# Single substitutions in a minibinder against a DUF192 domain-containing protein

Target, a DUF192 domain-containing protein from Candidatus Pacearchaeota: MNFSFTYKKKRHTVHAKPCKSLLSRIMGKMFSFSKTPLLFIYKKEQNVDIHMLFCFQPLIVLWLNKNKKVIKAKKMLPFISYVSAKAKYVLELPIV

Starting minibinder, 92 residues: NPEDEEGLSEDQREMVELLRALAKSAREHAKKVAALAASFGSDSDEVDRLASRLALELIKESSKKILEEYRKKYPGNKALQAMIDKMEAALN

In silico complex, binder last:
Amino acid sequence: MNFSFTYKKKRHTVHAKPCKSLLSRIMGKMFSFSKTPLLFIYKKEQNVDIHMLFCFQPLIVLWLNKNKKVIKAKKMLPFISYVSAKAKYVLELPIV
Amino acid sequence: NPEDEEGLSEDQREMVELLRALAKSAREHAKKVAALAASFGSDSDEVDRLASRLALELIKESSKKILEEYRKKYPGNKALQAMIDKMEAALN
């Protein structure tokens, strides 16, 4: 799907795969070498913990508020990174 | 999330069980390595790369044991066995 958001006062659009099934939401990028961006959508703004367990490549992770503005951006390292922020949307981008 | 699990088949519940066991074990190792790396004032890219590599090596061994356990636990779950095969390939 196309997902549009604001980062540093600029509008961006990415083609992202929404994680709809329970298995896809748990797995995310785990055991995957896909370069497809993943989008997680929550029912409300809530604390969202992102881990890198079994992610063999670094990712750029964006936490977005309900207005689709990026409120946190982090380069996440394989296995060891674990970062939390309040968000309604999370976007996981591969580093290409 | 327990509410999301109500719609799962028995085979899918067993697959989620494996994923949770792997994540639980891996998180314990990753937390210890990350805490150790942080104690060195980890502003260094080299320390970060070493920490990720150490975490991978520790997680690989414990994960292989868990995968072998689940091969035995649910031998009739073909989707689970296929998922284990994929995970072992990715770990090598």
């Amino acid at each position: 799907m196309n997902f549009s958001f604001t980062y540093k006062k600029k509008r961006h659009t990415v083609h992202a795969k929404p994680c709809k099934s329970l298995l896809s939401r748990i797995m995310g990028k785990m055991f995957s070498f896909s370069k497809t961006p993943l989008l997680f959508i929550y029912k409300k703004e809530q604390n969202v913990d992102i881990h890198m367990l079994f992610c063999f490549q670094p990712l750029i992770v964006l936490w977005l508020n309900k207005n689709k503005k990026v409120i946190k951006a982090k380069k996440m390292l394989p296995f060891i990174s674990y970062v939390s922020a309040k968000a309604k949307y999370v976007l996981e981008l591969p580093i290409v | 999330n327990p509410e999301d699990e109500e719609g799962l088949s028995e085979d899918q519940r067993e697959m989620v069980e494996l994923l949770r066991a792997l994540a639980k074990s891996a998180r314990e190792h990753a937390k210890k390595v990350a805490a150790l790396a942080a104690s060195f004032g980890s502003d260094s890219d080299e320390v970060d790369r070493l920490a990720s590599r150490l975490a991978l090596e520790l997680i690989k061994e414990s994960s292989k044991k868990i995968l072998e356990e689940y091969r035995k636990k649910y031998p009739g779950n073909k989707a689970l066995q296929a998922m284990i095969d994929k995970m072992e390939a990715a770990l090598n």

The site is largely hydrophobic. The target presents Leu22, Leu23, Ile26 and Met27 on a helical stretch, and Phe31, Leu53, Phe54, Phe56, Leu77, Pro78 and Phe79 on loops. Binder helix 1 runs from the helical stretch to target Phe31, Leu53 and Phe54. Helix 2 covers target Phe54, Phe56 and the Leu77 to Phe79 loop, and helix 3 adds contacts with target Phe31, Phe54 and Phe56.

All structures and binding effects are computed, so experiments might show otherwise. Each variant carries one binder substitution and is compared with its parent, the best design up to that point. Only a predicted improvement replaces the parent.

(1) Under p.Leu22Asn, predicted binding to the target is far worse. In the parent, Leu22 of binder helix 1 lies against target Phe31 and Phe54, whereas the variant cannot be placed reliably on the target. A polar amide is probably a poor replacement for a hydrocarbon side chain beside these aromatic rings.

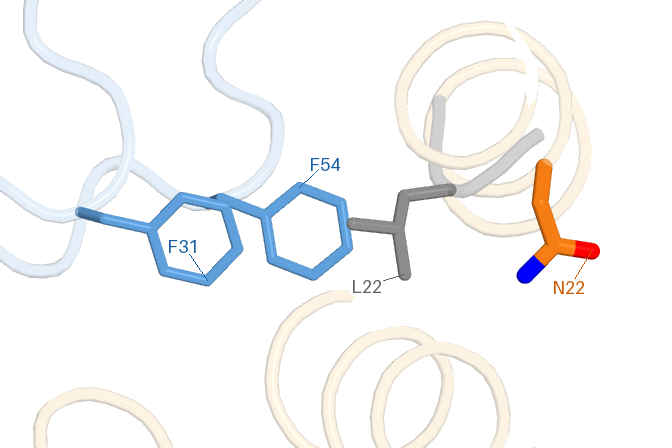
The p.Leu22Asn variant is overlaid on the parent's pose, with the old side chain in gray, the new one in orange and target Phe31 and Phe54 in blue. Dashes in these pictures mark polar contacts in a single prediction; some don't hold up in repeat predictions, and the text doesn't count them.

(2) In terms of modelled binding, p.Leu91Val is a large step backward from the parent. Binder Leu91, near the end of helix 3, rests on target Phe54, and with valine no dependable binding arrangement emerges. Valine is still hydrophobic but is shorter and branches closer to the backbone, which suggests that reach and shape matter here.

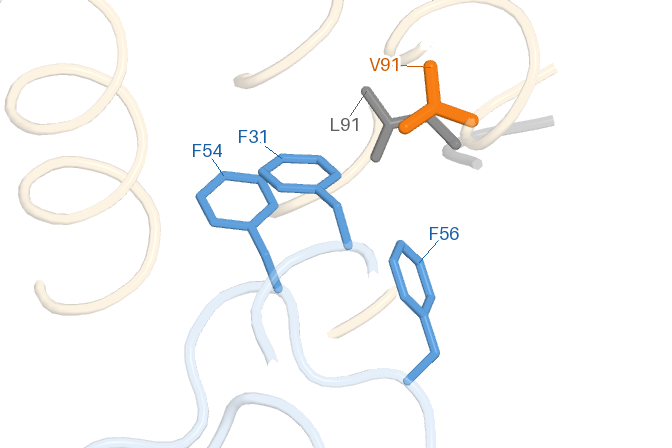
The p.Leu91Val variant is overlaid on the parent's pose, with target Phe31, Phe54 and Phe56.

(3) The p.Met15Ile variant, built from the parent, is predicted to be the weaker binder. Met15 of binder helix 1 contacts target Leu23, while the variant's placement is uncertain. The flexible, unbranched methionine may adapt to that leucine more readily than isoleucine can.

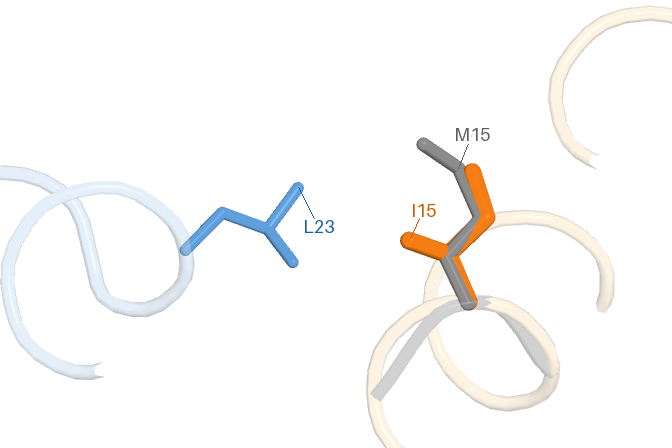
The p.Met15Ile variant is overlaid on the parent's pose, beside target Leu23.

(4) Under p.Ala23Ser, computed binding is essentially unaffected. Ala23 of binder helix 1 only grazes target Leu53 and Phe54. The serine contacts target Phe31, but in a different binding pose, so this is not simply an addition to the old interface. Exchanging one small side chain for another brings no evident advantage, and the parent is kept.

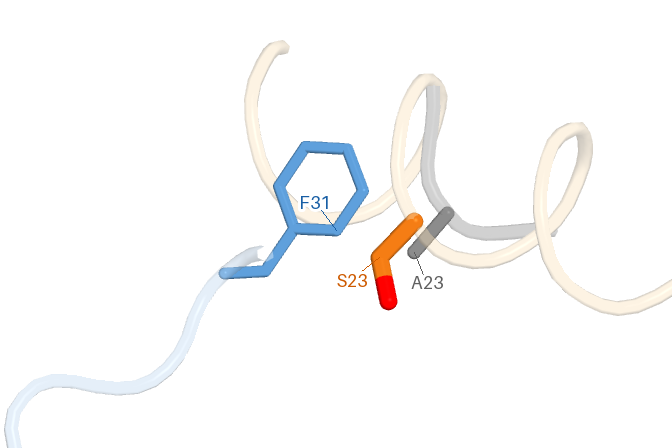
The p.Ala23Ser site is shown with target Phe31, the parent overlaid on the new pose.

(5) In terms of predicted binding, p.Leu56Tyr is a step backward. Both side chains, on binder helix 2, contact target Phe56 and Phe79, and the variant adds a contact between binder Ala90 and target Phe31. The contacts do not explain the decline, although the larger ring and its hydroxyl may fit less well between the phenylalanines.

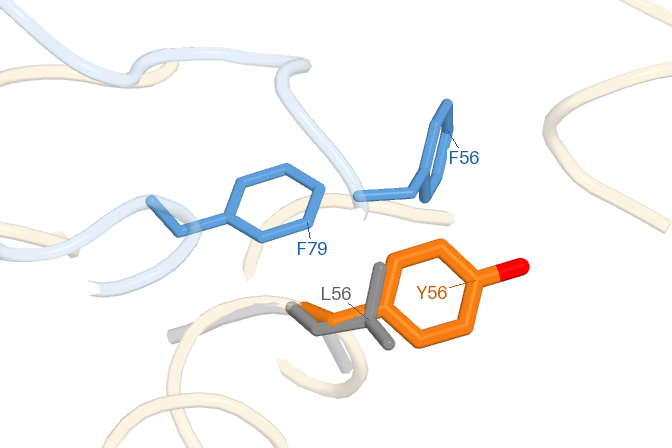
The p.Leu56Tyr substitution is shown with target Phe56 and Phe79.

(6) Built from the same parent, the p.Ala26Leu variant is expected to bind more weakly. Ala26 of binder helix 1 sits against target Leu53 and Phe54, and the leucine variant has no well-defined position on the target. Since a methyl group already reaches this surface, a larger side chain probably crowds it.

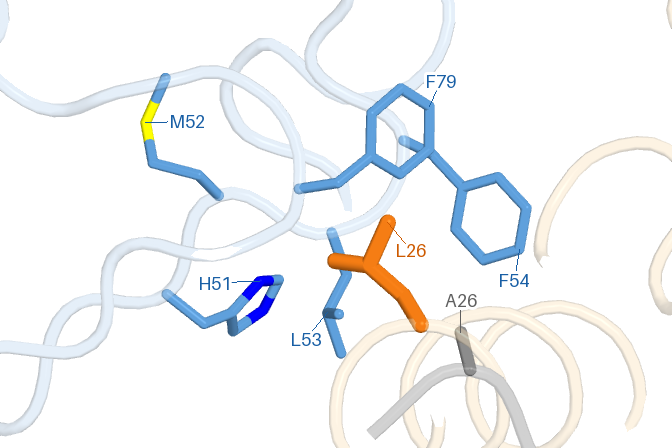
The p.Ala26Leu variant is overlaid on the parent's pose, with target His51, Met52, Leu53, Phe54 and Phe79.

(7) Under p.Asp48Gln, predicted binding is about the same. Asp48 of binder helix 2 lies against target Leu77, whereas the glutamine hydrogen-bonds to target Arg25 in an altered pose. The new bond comes with no net gain, and the substitution is not retained.

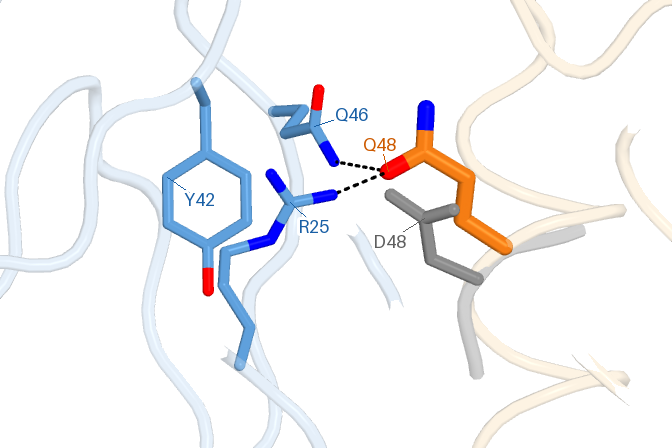
The p.Asp48Gln site is shown with target Arg25, Tyr42 and Gln46, the parent overlaid on the new pose.

(8) In terms of computed binding, p.Gln12Glu is an improvement over the parent. Neither residue at this position in binder helix 1 makes a persistent contact with the target, so contacts offer no explanation. The added negative charge might act through longer-range electrostatics or by stabilizing the start of the helix. Glu12 is carried forward.

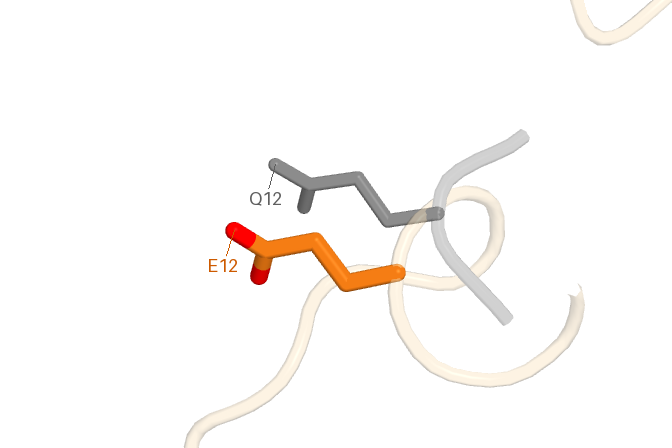
The p.Gln12Glu substitution is shown, with no target residue near enough to draw.

(9) The p.Val16Ile variant, built from the Glu12 parent, is predicted to be the stronger binder. Val16 of binder helix 1 contacts target Ile26, and isoleucine keeps that contact while reaching target Leu22. The extra carbon plausibly covers more of the hydrophobic helical patch while preserving the branched shape. The parent now carries Glu12 and Ile16.

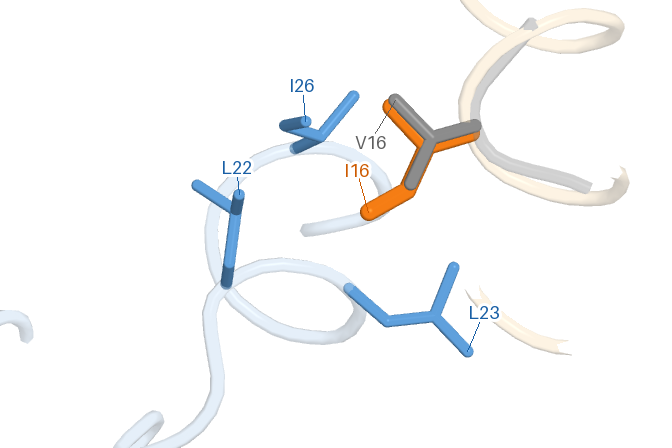
The p.Val16Ile substitution is shown with target Leu22, Leu23 and Ile26.

(10) Under p.Ser52Leu, modelled binding is worse. Ser52 of binder helix 2 rests on target Pro78 and hydrogen-bonds to its backbone. The leucine side chain cannot form that bond, and in a changed pose it meets target Ile26 and Asp49. The serine may therefore help to hold helix 2 in position.

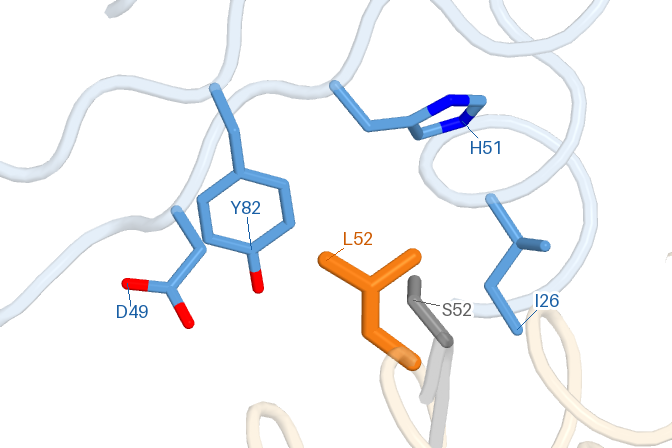
The p.Ser52Leu site is shown with target Ile26, Asp49, His51 and Tyr82, the parent overlaid on the new pose.

(11) In terms of predicted binding, p.Leu91Met is a step backward. Binder Leu91 contacts target Phe31 and Phe54 in this parent. Methionine keeps both and adds target Phe56, while binder Ala55 and Ala90 gain contacts with target Phe79 and Phe31, respectively. The wider contacts do not account for the loss; as with valine, the result suggests that leucine's particular shape suits these rings.

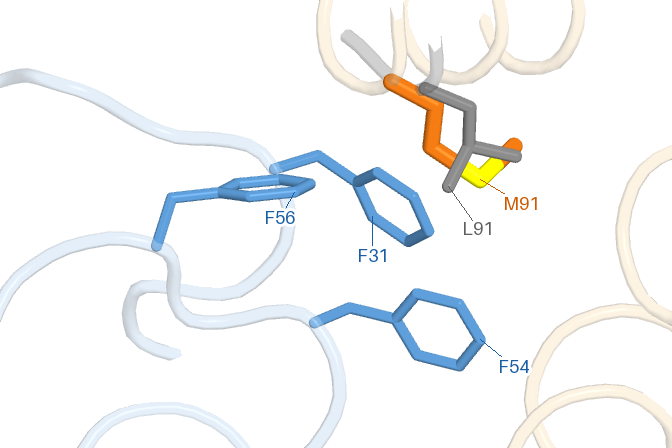
The p.Leu91Met substitution is shown with target Phe31, Phe54 and Phe56.

(12) The p.Ala26Ser variant is computed to be a weaker binder than its parent. Serine keeps the contact with target Leu53 but loses Phe54. Binder Leu22 also separates from target Phe31 and Phe54, and binder Leu56 from target Phe56. New interactions do not compensate: binder Asn1 hydrogen-bonds to target Gln46, binder Asp4 forms a salt bridge with target Arg25, and binder Glu12 touches target Leu23. Together with p.Ala26Leu, this suggests that the position needs a side chain that is both small and nonpolar.

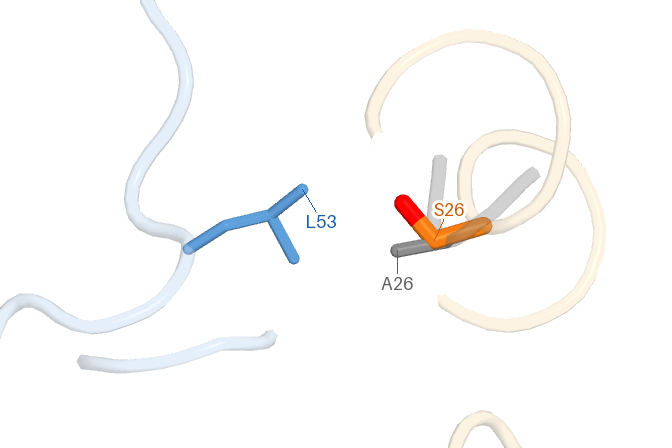
The p.Ala26Ser site is shown with target Leu53, the parent overlaid on the new pose.

(13) Under p.Asp45Lys, predicted binding is far worse. Asp45 of binder helix 2 makes only marginal contact with target Lys75, yet the variant cannot be positioned with confidence. Reversing the charge probably turns an attraction to that lysine into a repulsion.

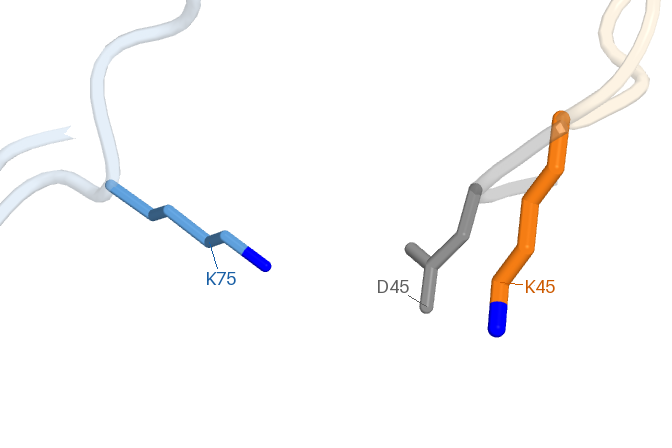
The p.Asp45Lys substitution is shown with target Lys75.

(14) In terms of modelled binding, p.Leu91Glu is a large step backward. The packing of binder Leu91 against target Phe31 and Phe54 gives way to a different pose, in which glutamate merely brushes target Leu53 and Phe54. A carboxylate is costly to bury among nonpolar groups, which probably compounds the loss of leucine's fit.

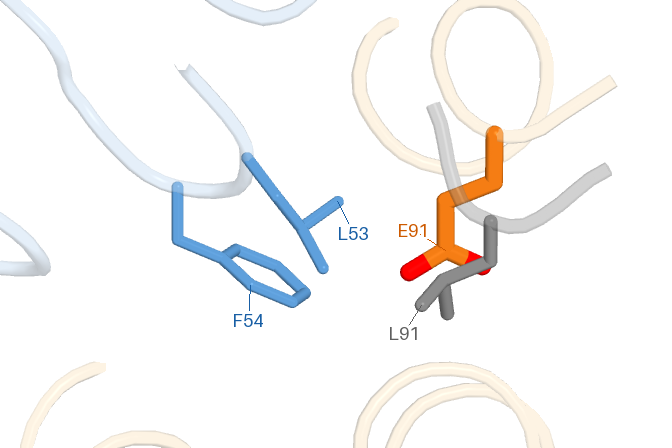
The p.Leu91Glu site is shown with target Leu53 and Phe54, the parent overlaid on the new pose.

(15) Built from the parent, the p.Ala23Ile variant is expected to be the stronger binder. Where binder Ala23 hardly reaches target Leu53 and Phe54, isoleucine settles against target Met30, His51 and Leu53. It appears to fill a space that alanine and serine are too small to occupy. Ile23 joins Glu12 and Ile16 in the parent.

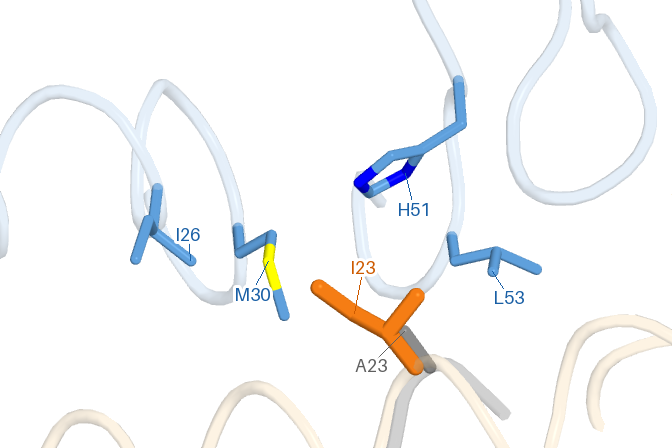
The p.Ala23Ile substitution is shown with target Ile26, Met30, His51 and Leu53.

(16) Under p.Ser52Leu, now made in the Ile23 parent, predicted binding is worse. Leucine contacts target Ile80 in place of serine's packing and backbone hydrogen bond at target Pro78. Binder Arg27 gains a contact with target Leu53, but binder Ile23, Val33 and Asp48 lose theirs with target Leu53, Ile80 and Leu77, respectively. A decline in both backgrounds supports a positioning role for the small, hydrogen-bonding serine.

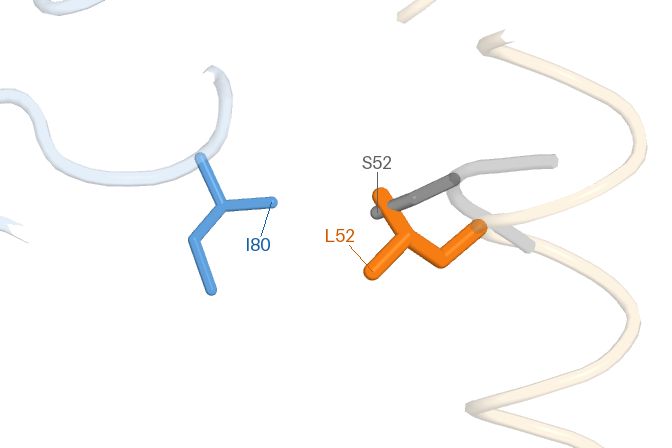
The p.Ser52Leu site is shown with target Ile80, the parent overlaid on the new pose.

(17) In terms of computed binding, p.Ala55Leu is a step backward. Ala55 of binder helix 2 lightly touches target Phe79 and Ile80, and leucine engages both more fully. Binder Ala51 gains a contact with target Ile80 while binder Val33 loses one, and binder Glu3 forms a salt bridge with target Lys43. These changes do not clearly explain the result, although the added bulk may disturb the fit around Ile80.

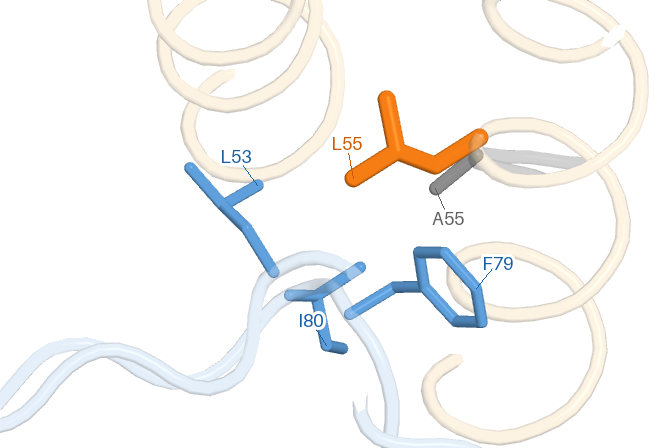
The p.Ala55Leu substitution is shown with target Leu53, Phe79 and Ile80.

(18) The p.Met83Phe variant is predicted to be a much weaker binder than its parent. Met83 of binder helix 3 contacts target Met27. Phenylalanine keeps this contact and adds target Phe31, but binder Leu22 and Leu91 both lose their hold on that ring. The rigid aromatic group seems to gain its contact at the expense of more valuable leucine packing.

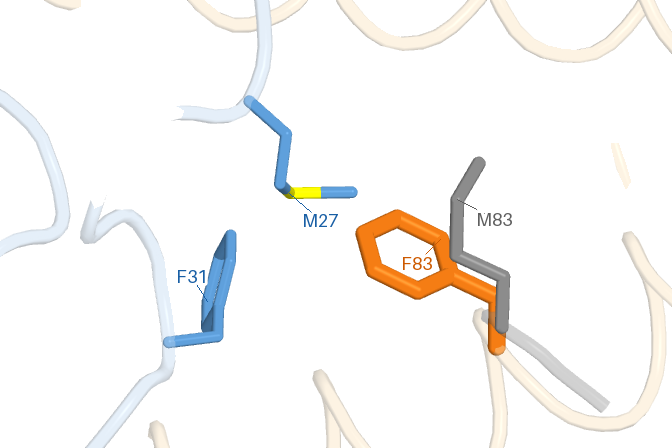
The p.Met83Phe substitution is shown with target Met27 and Phe31.

(19) Under p.Glu3His, modelled binding is essentially unchanged. Neither residue, in the binder's N-terminal loop, maintains contact with the target, which is consistent with a tolerant position. Binder Val33 loses its contact with target Ile80 at no evident cost. The parent is kept.

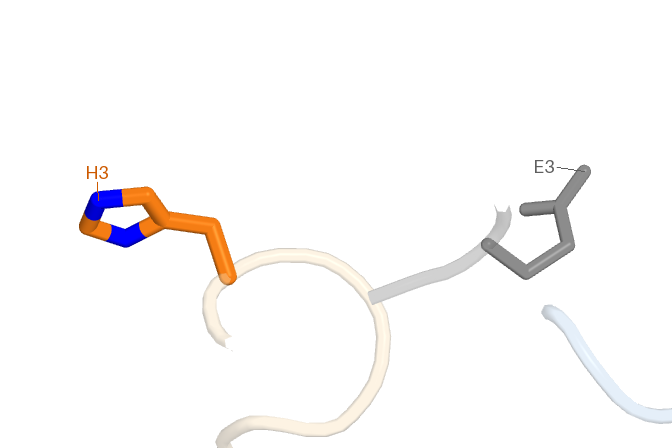
The p.Glu3His site is shown with the parent overlaid on the new pose and no target residue near enough to draw.

The best design overall is variant 15, which combines p.Gln12Glu, p.Val16Ile and p.Ala23Ile. It is predicted to bind far better than the starting design, and its interface is modelled with confidence.

Final minibinder: NPEDEEGLSEDEREMIELLRALIKSAREHAKKVAALAASFGSDSDEVDRLASRLALELIKESSKKILEEYRKKYPGNKALQAMIDKMEAALN

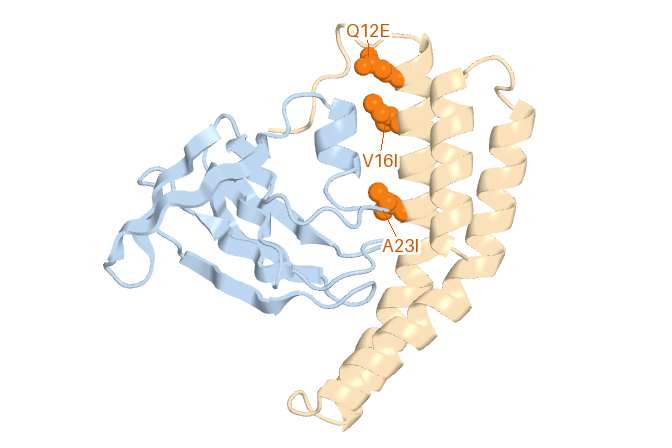
The final complex is shown with the target in pale blue, the binder in pale orange and the side chains that differ from the start as orange spheres.

The predictions favor a binder that meets this target with closely fitted aliphatic side chains. On helix 1, binder Met15, Ile16 and Leu19 cover the target's helical patch, and Ile23 reaches target Met30, His51 and Leu53. Isoleucine is preferred to the smaller starting residues at positions 16 and 23. Against target Phe31, Phe54, Phe56 and Phe79, leucines at binder positions 22, 56 and 91 outperform every replacement tried. Binder Ile59, Ser63, Met87 and Ala90 also line these rings but, like Leu19, are untested.

The predictions also favor small alanines at binder positions 26 and 55, flexible methionines at 15 and 83, a serine at 52 to bond with the backbone of target Pro78, and acidic residues at 12 and 45. They disfavor polar or charged groups against the phenylalanines, a positive charge near target Lys75, and added bulk at binder positions 26, 52, 55, 56 and 83, even where it creates new contacts.